User: The target is an SH3 domain-containing protein from Spirosoma.

Target sequence: MTDINLHDAEITGIEHDEASQELILKATHPSGEKYQIVFLTVEWWELCSFGVQNVLFSIAPFDKHSLTKGIIVDQDIPDQYAKMVSEGDYVFFIIKASIGLEGWVLAAEMRIDPV

Starting nanobody, numbered sequentially: EVQLVESGGGLVQAGDSLRLSCTASGRTYSVFAMAWFRQAPGKEREFVSVIRTSSGRTDYADSVRGRFSISADSAKNTVYLQMNSLKPEDTAVYYCAVGQVFRVDLSYGRAEYDHWGQGTQVTVSS

In silico complex, binder last:
């Protein structure tokens, strides 16, 4: 299982577009290039520790092929959301931080857009 | 943006093998899937094979299953298509494609892919 490699990206903003059901993380690549991490058909999230500096380590996706009971327990995933992953097309995206913003996002898809 | 360069095409005889390569460059951190499609003369571009770069999960069109194998070298941002037991009906231009949307299901349709290579010709003579 391989995490999505976004290490050292700095997160400078969080936006929820309710009309489009998108959660958007505003990001800067280590090279200085700005981009957006977009979660599509977002259902729920729990994000914490957003501060002055937020640096990603990675984003770990868990879908019905990779979500285990061990992960559910370790991440304290509510049963209703674990069921949406195991029985449907939702992905549980764990936001792993080096500094600052961390948590998880439940969404159907993720993409990375230029700004 | 992502740029793709295919190589490895050529003229071979039925029963031969070829290995195609596709190397991605540019904004490769946005790539979640790489695929091969092919287009024979007078036909629409059709799915051949896909690999999800994060997990290594693969799938194949029924017409090539068991003969073709897709693999990836993530360190080189390169995918390969090993084509064994080639048949004249495999004659086509083979296109590499990248998908920039992560989701549960593998993507089989042309519309699911965001960037395409120029293609490499494979010709299988009997």
């Amino acid at each position: 299982m391989t995490d999505i490699n976004l290490h050292d990206a700095e997160i400078t903003g969080i936006e929820h577009d309710e009309a489009s059901q998108e959660l958007i993380l505003k990001a800067t690549h280590p090279s200085g290039e700005k981009y957006q991490i977009v979660f599509l058909t977002v259902e729920w999230w729990e994000l914490c520790s957003f501060g002055v500096q937020n640096v990603l380590f990675s984003i770990a996706p868990f879908d019905k092929h990779s979500l285990t009971k061990g992960i559910i327990v370790d991440q304290d995933i509510p049963d209703q959301y674990a069921k949406m992953v195991s029985e449907g097309d939702y992905v549980f995206f764990i936001i792993k931080a080096s500094i600052g913003l961390e948590g998880w996002v439940l969404a159907a898809e993720m993409r990375i857009d230029p700004v | 943006e992502v740029q793709l360069v295919e190589s490895g095409g050529g003229l071979v005889q039925a029963g031969d093998s070829l290995r195609l390569s596709c190397t991605a460059s540019g904004r490769t951190y946005s790539v979640f899937a790489m695929a091969w499609f092919r287009q024979a003369p007078g036909k629409e571009r059709e799915f051949v094979s896909v690999i999800r770069t994060s997990s290594g999960r693969t799938d194949y069109a029924d017409s090539v299953r068991g003969r073709f194998s897709i693999s990836a070298d993530s360190a080189k941002n390169t995918v390969y298509l090993q084509m064994n037991s080639l048949k004249p009906e495999d004659t086509a231009v083979y296109y590499c494609a990248v998908g920039q949307v992560f989701r549960v299901d593998l993507s089989y349709g042309r519309a699911e892919y965001d960037h395409w290579g120029q293609g490499t010709q494979v010709t299988v003579s009997s």

All structures and binding outcomes here are computed predictions, not measurements.

The binder's F102, in CDR3, rests against target P61, V91, F93 and M110, and pairs backbones with M110. If I introduce F102->Y, does binding go down?

Model: No, predicted binding goes up. Y102 keeps the backbone pairing and most of the packing, and adds a hydrogen bond to target D63, which probably explains the gain. This becomes the working design.

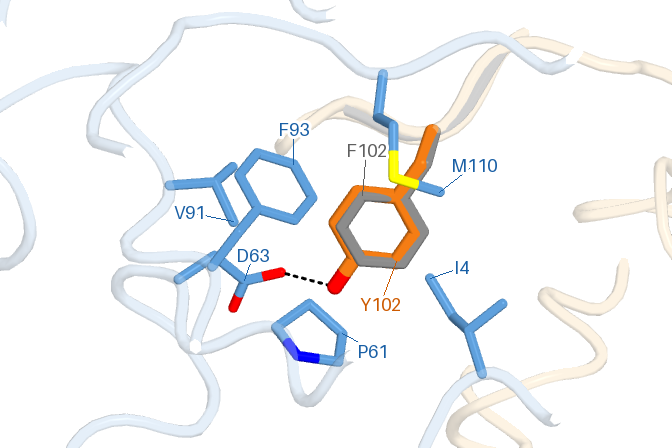
F102->Y near target P61, D63, F93 and M110, with the old side chain gray, the new one orange and target residues blue. The close-ups each come from a single predicted structure, whose polar contacts are dashed; the text goes by what most predictions agree on, which may be fewer bonds.

User: Should S54->N with G99->D be considered a gain-of-binding variant? The backbone of S54, in CDR2, hydrogen-bonds to target T2; G99 has no lasting contact.

Model: Yes, it is predicted to gain binding, and both substitutions join the working design. N54 hydrogen-bonds to the backbone of target T2 and lies against T2 and I4, while binder Y102 regains packing with target M110. D99 stays off the interface, so the amide is the likelier contributor, though neither is tested alone.

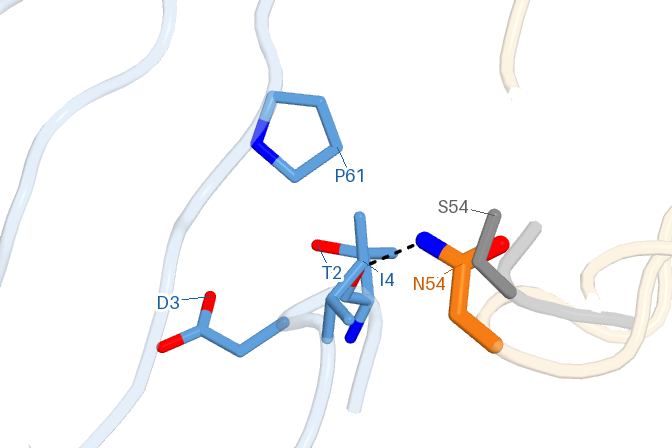
S54->N beside target T2, D3 and I4.

User: R27 forms a salt bridge with target E33 and touches P114; F32 covers target I4, M110 and I112. Would R27->K with F32->Y, both in CDR1, be expected to raise or lower binding?

Model: Lower it sharply, most likely. K27 keeps the salt bridge but loses target P114, Y32 loses target I112, and binder Y29 loses its links to target E33 and Y35. A hydroxyl may suit this hydrophobic patch poorly, but either substitution could be responsible.

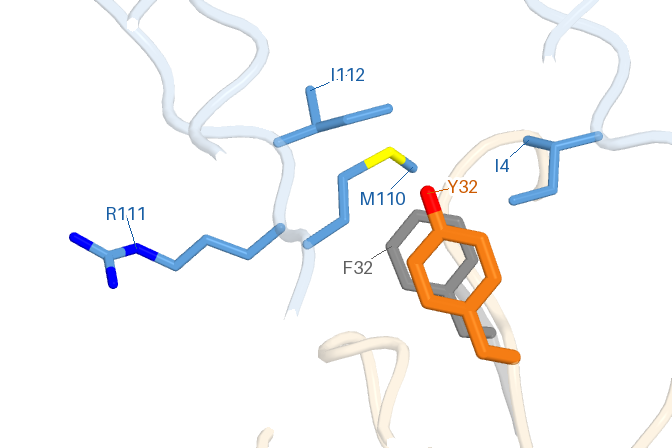
F32->Y against target I4, M110 and I112.

User: Binder D114 makes no persistent target contact. Before I put D114->S on the order sheet, does it hurt binding?

Model: No, the prediction is essentially neutral. Serine doesn't engage the target either, which probably explains it. The working design keeps D114.

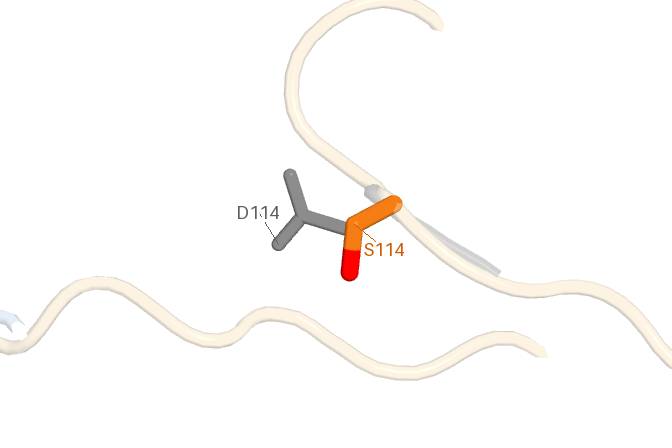
D114->S, with no target residue close enough to draw.

User: I'm thinking about R52->F with R103->D. R52 only grazes target D63 here, while R103 forms a salt bridge with target E109. Worth it?

Model: Probably not; binding is predicted to fall steeply. The variant has no reliable modeled placement, so its contacts can't be read. Both substitutions remove positive charge near acidic target residues, and aspartate could repel E109.

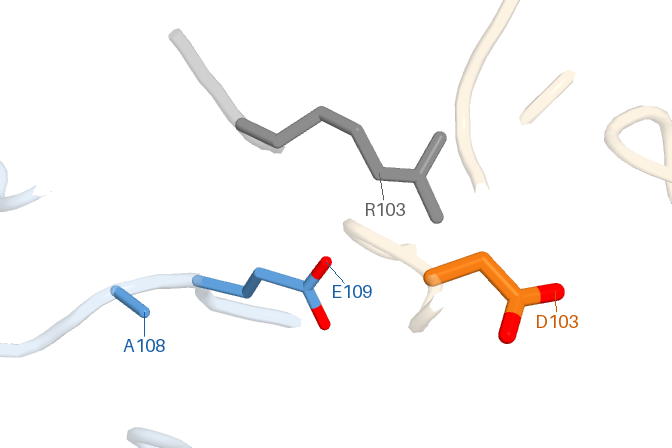
R103->D near target A108 and E109, with the variant laid onto the earlier design's pose.

User: S55 brushes target M1 and T2, and Q100 skims target M110, R111 and I112. Is S55->K with Q100->W an improvement or a regression?

Model: A large predicted regression. K55 finds no stable partner, and W100 remains peripheral. Binder D105 gains a salt bridge to target K64, but binder R27 loses its bridge to E33 and binder S30 leaves I112. The substituted residues' own contacts explain little; CDR1 may be disturbed indirectly.

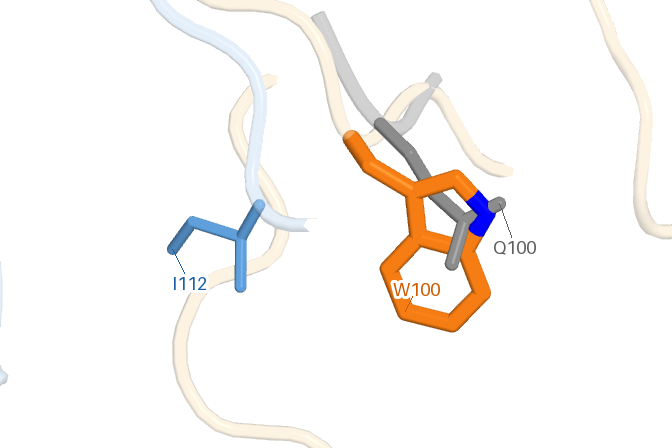
Q100->W near target I112.

User: S30 touches target I112, F32 covers target I4, M110 and I112, and V104 meets target D63, K64 and D89. If I introduce S30->T, F32->Y and V104->F, does binding go down?

Model: Yes, predicted binding drops heavily. T30 holds target I112, but Y32 again loses it. F104 leaves target D63 and K64, lying against D89 and Y90 and pairing backbones with A108. Tyrosine at 32 is now a repeat suspect, and the ring at 104 may be too bulky for valine's spot.

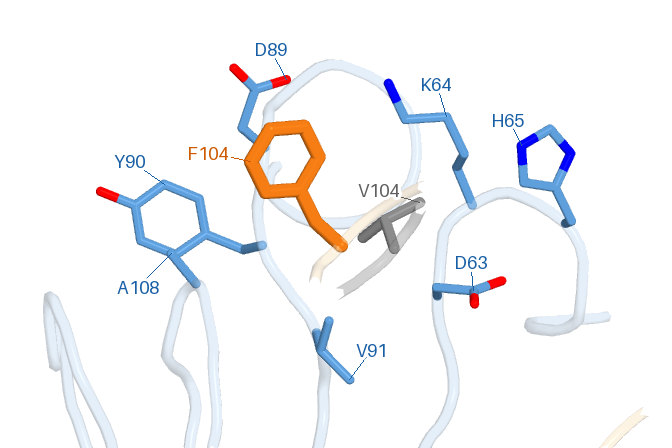
V104->F among target D63, K64, D89, Y90 and A108.

User: Does Y29->N, F32->Q and Y102->E count as a gain-of-binding variant? Y29 touches target H29, Y35 and I112 and hydrogen-bonds to E33. F32 and Y102 together cover target I4, P61, V91, F93, M110 and I112.

Model: No, a severe loss is predicted, with no trustworthy bound arrangement. Replacing these aromatic rings with polar or charged groups probably removes too much hydrophobic packing.

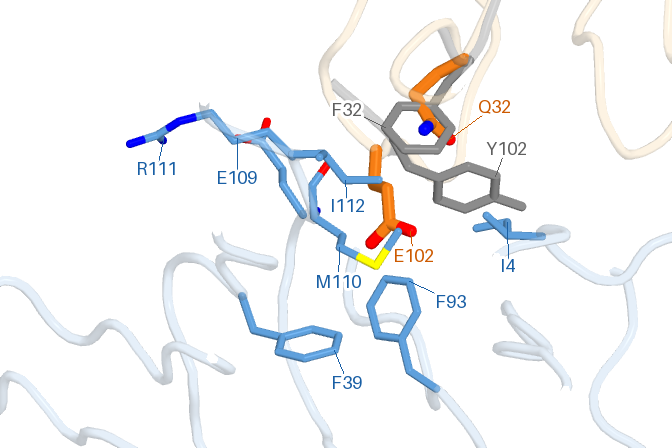
Y102->E and F32->Q near target I4, F93, M110 and I112, with the variant laid onto the earlier design's pose.

User: N54 engages target T2 and I4, and R103 pairs with target E109. Relative to the working design, would N54->H with R103->N raise or lower binding?

Model: Lower it, according to the prediction. H54 still contacts target T2 and I4, but now hydrogen-bonds through its backbone. N103 trades the salt bridge for a hydrogen bond to target E109, and binder Y29 loses its bond to E33. The missing charge pair is a plausible cause, though this round doesn't isolate it.

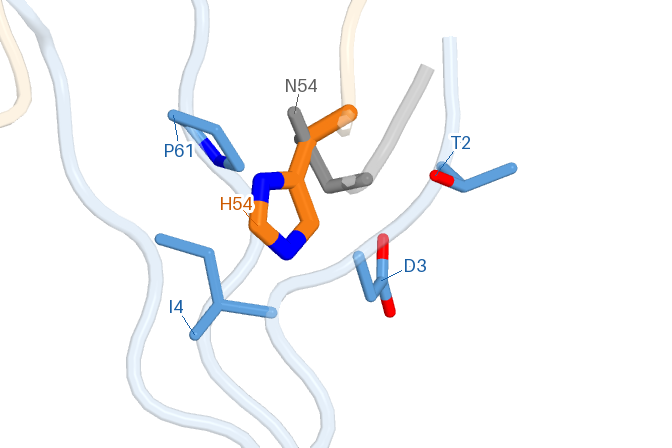
N54->H beside target T2 and I4.

User: Before I order S30->T, F32->M and V104->A, do they hurt binding? S30 touches target I112, F32 sits on target I4, M110 and I112, and V104 meets target D63, K64 and D89.

Model: No, they are predicted to help, and all three enter the working design. Each keeps its predecessor's partners. Binder D105 gains a salt bridge to target K64 and a hydrogen bond to H65, although binder Y102 loses its packing with M110. Flexible methionine may fit the hydrophobic patch well, and small alanine may let CDR3 settle closer, but the credit belongs to the combination.

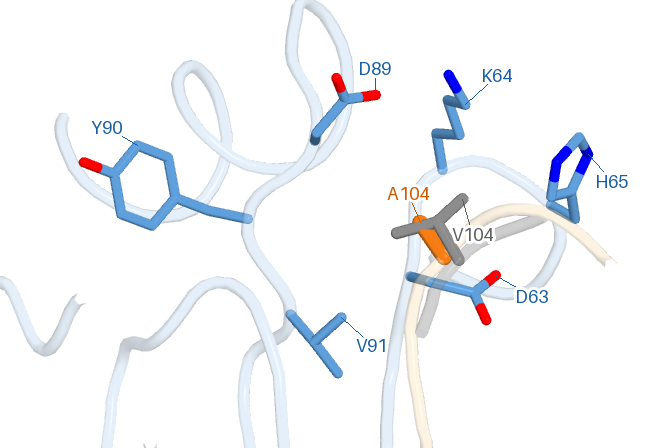
V104->A near target D63, K64, H65 and D89.

User: I'm considering R27->Y, N54->S and S55->P. R27 contacts target E33 and P114, N54 holds target T2 and I4, and S55 just reaches T2. Worth it?

Model: Probably not; a large fall in binding is expected. Y27 has no lasting contact, S54 and P55 only skim the target, and binder T30 and M32 lose some packing. Giving up both the salt bridge and the hydrogen bonds to target T2 probably loosens CDR1 and CDR2 together.

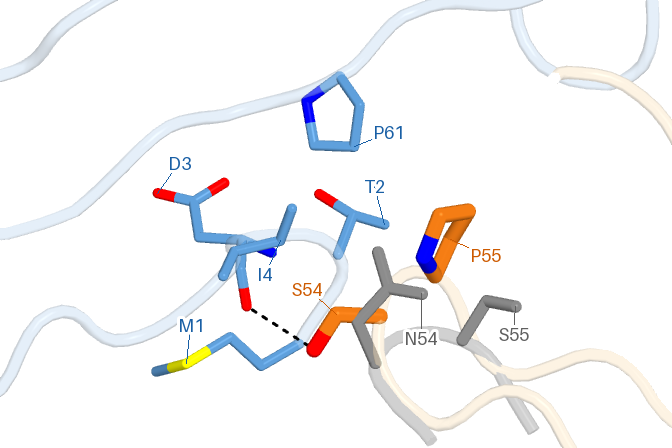
N54->S and S55->P near target M1, T2, I4 and P61.

User: Y29 lies against target H29, Y35 and I112 and bonds to E33; V101 touches target E109 and R111. Is Y29->K with V101->F an improvement or a regression?

Model: A regression in predicted binding. K29 forms a salt bridge with target E33 and still touches H29, but loses Y35 and I112. F101 adds target L40, while binder M32 loses I4 and binder A104 loses D63. The new contacts apparently don't repay the lost packing.

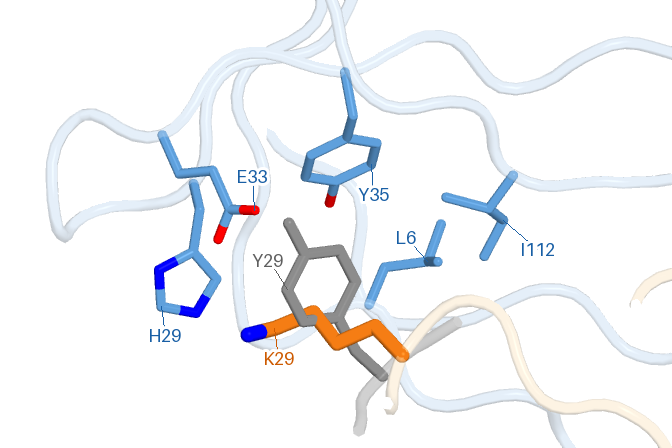
Y29->K among target H29, E33, Y35 and I112.

User: If I introduce Y29->M, R57->L and A104->N, does binding go down? Y29 has those same partners, R57 hydrogen-bonds to target H65, and A104 meets target D63, K64 and D89.

Model: No, computed binding holds steady, and the working design stays. M29 retains only target Y35, and L57 touches target H65 without the hydrogen bond. N104 bonds to the backbone of target V85 and Y90, which may offset those losses.

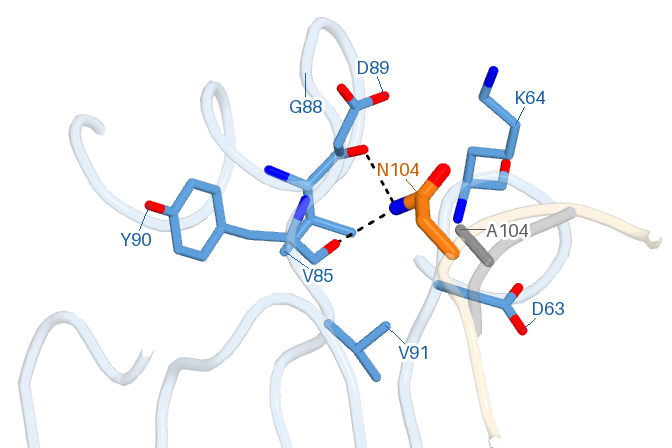
A104->N near target K64, V85, D89 and Y90.

User: Should Y29->I, S55->T and R103->Y be considered a gain-of-binding variant? Y29 contacts target H29, E33, Y35 and I112, S55 grazes target T2, and R103 pairs with target E109.

Model: No, it loses much of its predicted binding, and the nanobody sits differently. I29 has no stable contact, T55 meets target K64 and H65, and Y103 moves to target T68, K69 and I72. Losing the ring and the charge pair together may destabilize the original placement.

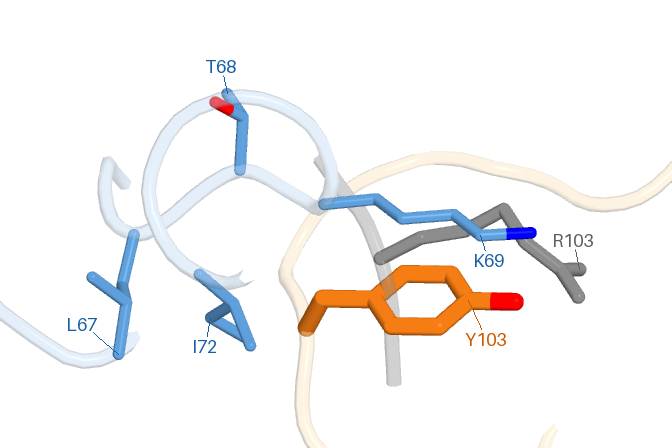
R103->Y near target T68, K69 and I72, with the old binder laid onto the new pose.

User: Would Y29->H alone be expected to raise or lower binding? The tyrosine rests on target H29, Y35 and I112 and hydrogen-bonds to E33.

Model: Neither; binding is expected to stay about the same, so the working design keeps Y29. The new histidine preserves the packing without the bond to target E33, suggesting that the bond is dispensable while a ring fills this spot.

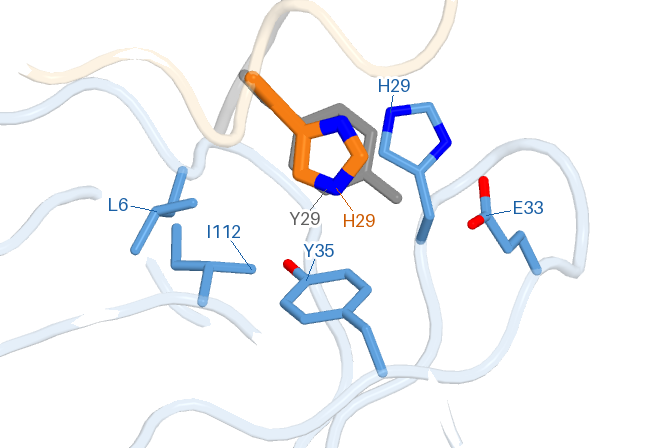
Binder Y29->H among target H29, E33, Y35 and I112.

User: Which design is best overall, and what does this target want?

Model: The best carries S30->T, F32->M, S54->N, G99->D, F102->Y and V104->A. It is predicted to bind far better than the starting nanobody, with a confidently modeled interface.

Final sequence: EVQLVESGGGLVQAGDSLRLSCTASGRTYTVMAMAWFRQAPGKEREFVSVIRTNSGRTDYADSVRGRFSISADSAKNTVYLQMNSLKPEDTAVYYCAVDQVYRADLSYGRAEYDHWGQGTQVTVSS

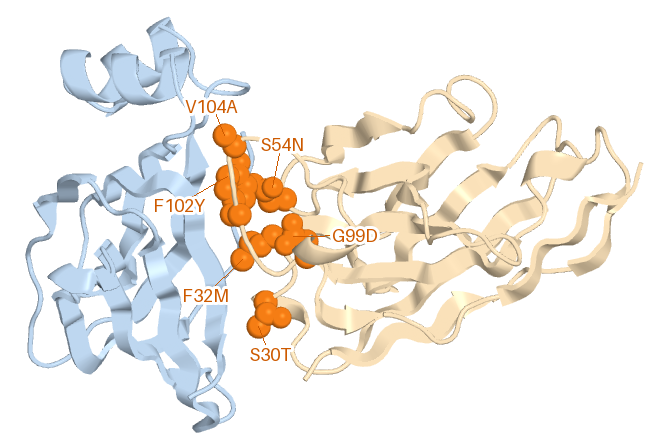
The final complex, with the target pale blue, the binder pale orange and side chains that differ from the start as orange spheres.

The predictions favor a hydrophobic center surrounded by polar contacts. Tyrosine at binder position 102 has the clearest support, covering target I4, P61, V91 and F93 while hydrogen-bonding to D63. Binder position 32 suits methionine or phenylalanine against target I4, M110 and I112, and position 29 accepts a tyrosine or histidine ring.

Around that center, where the evidence comes from combined substitutions, the favored binder has R27 and R103 facing target E33 and E109, R52 facing target D63, and N54 holding target T2. A small residue at binder position 104 accompanies contacts from D105 to target K64 and H65.

The predictions argue against combinations that remove positive charge at binder position 27 or 103, replace the central aromatics together with polar groups, or introduce tyrosine at 32, tryptophan at 100 or phenylalanine at 104.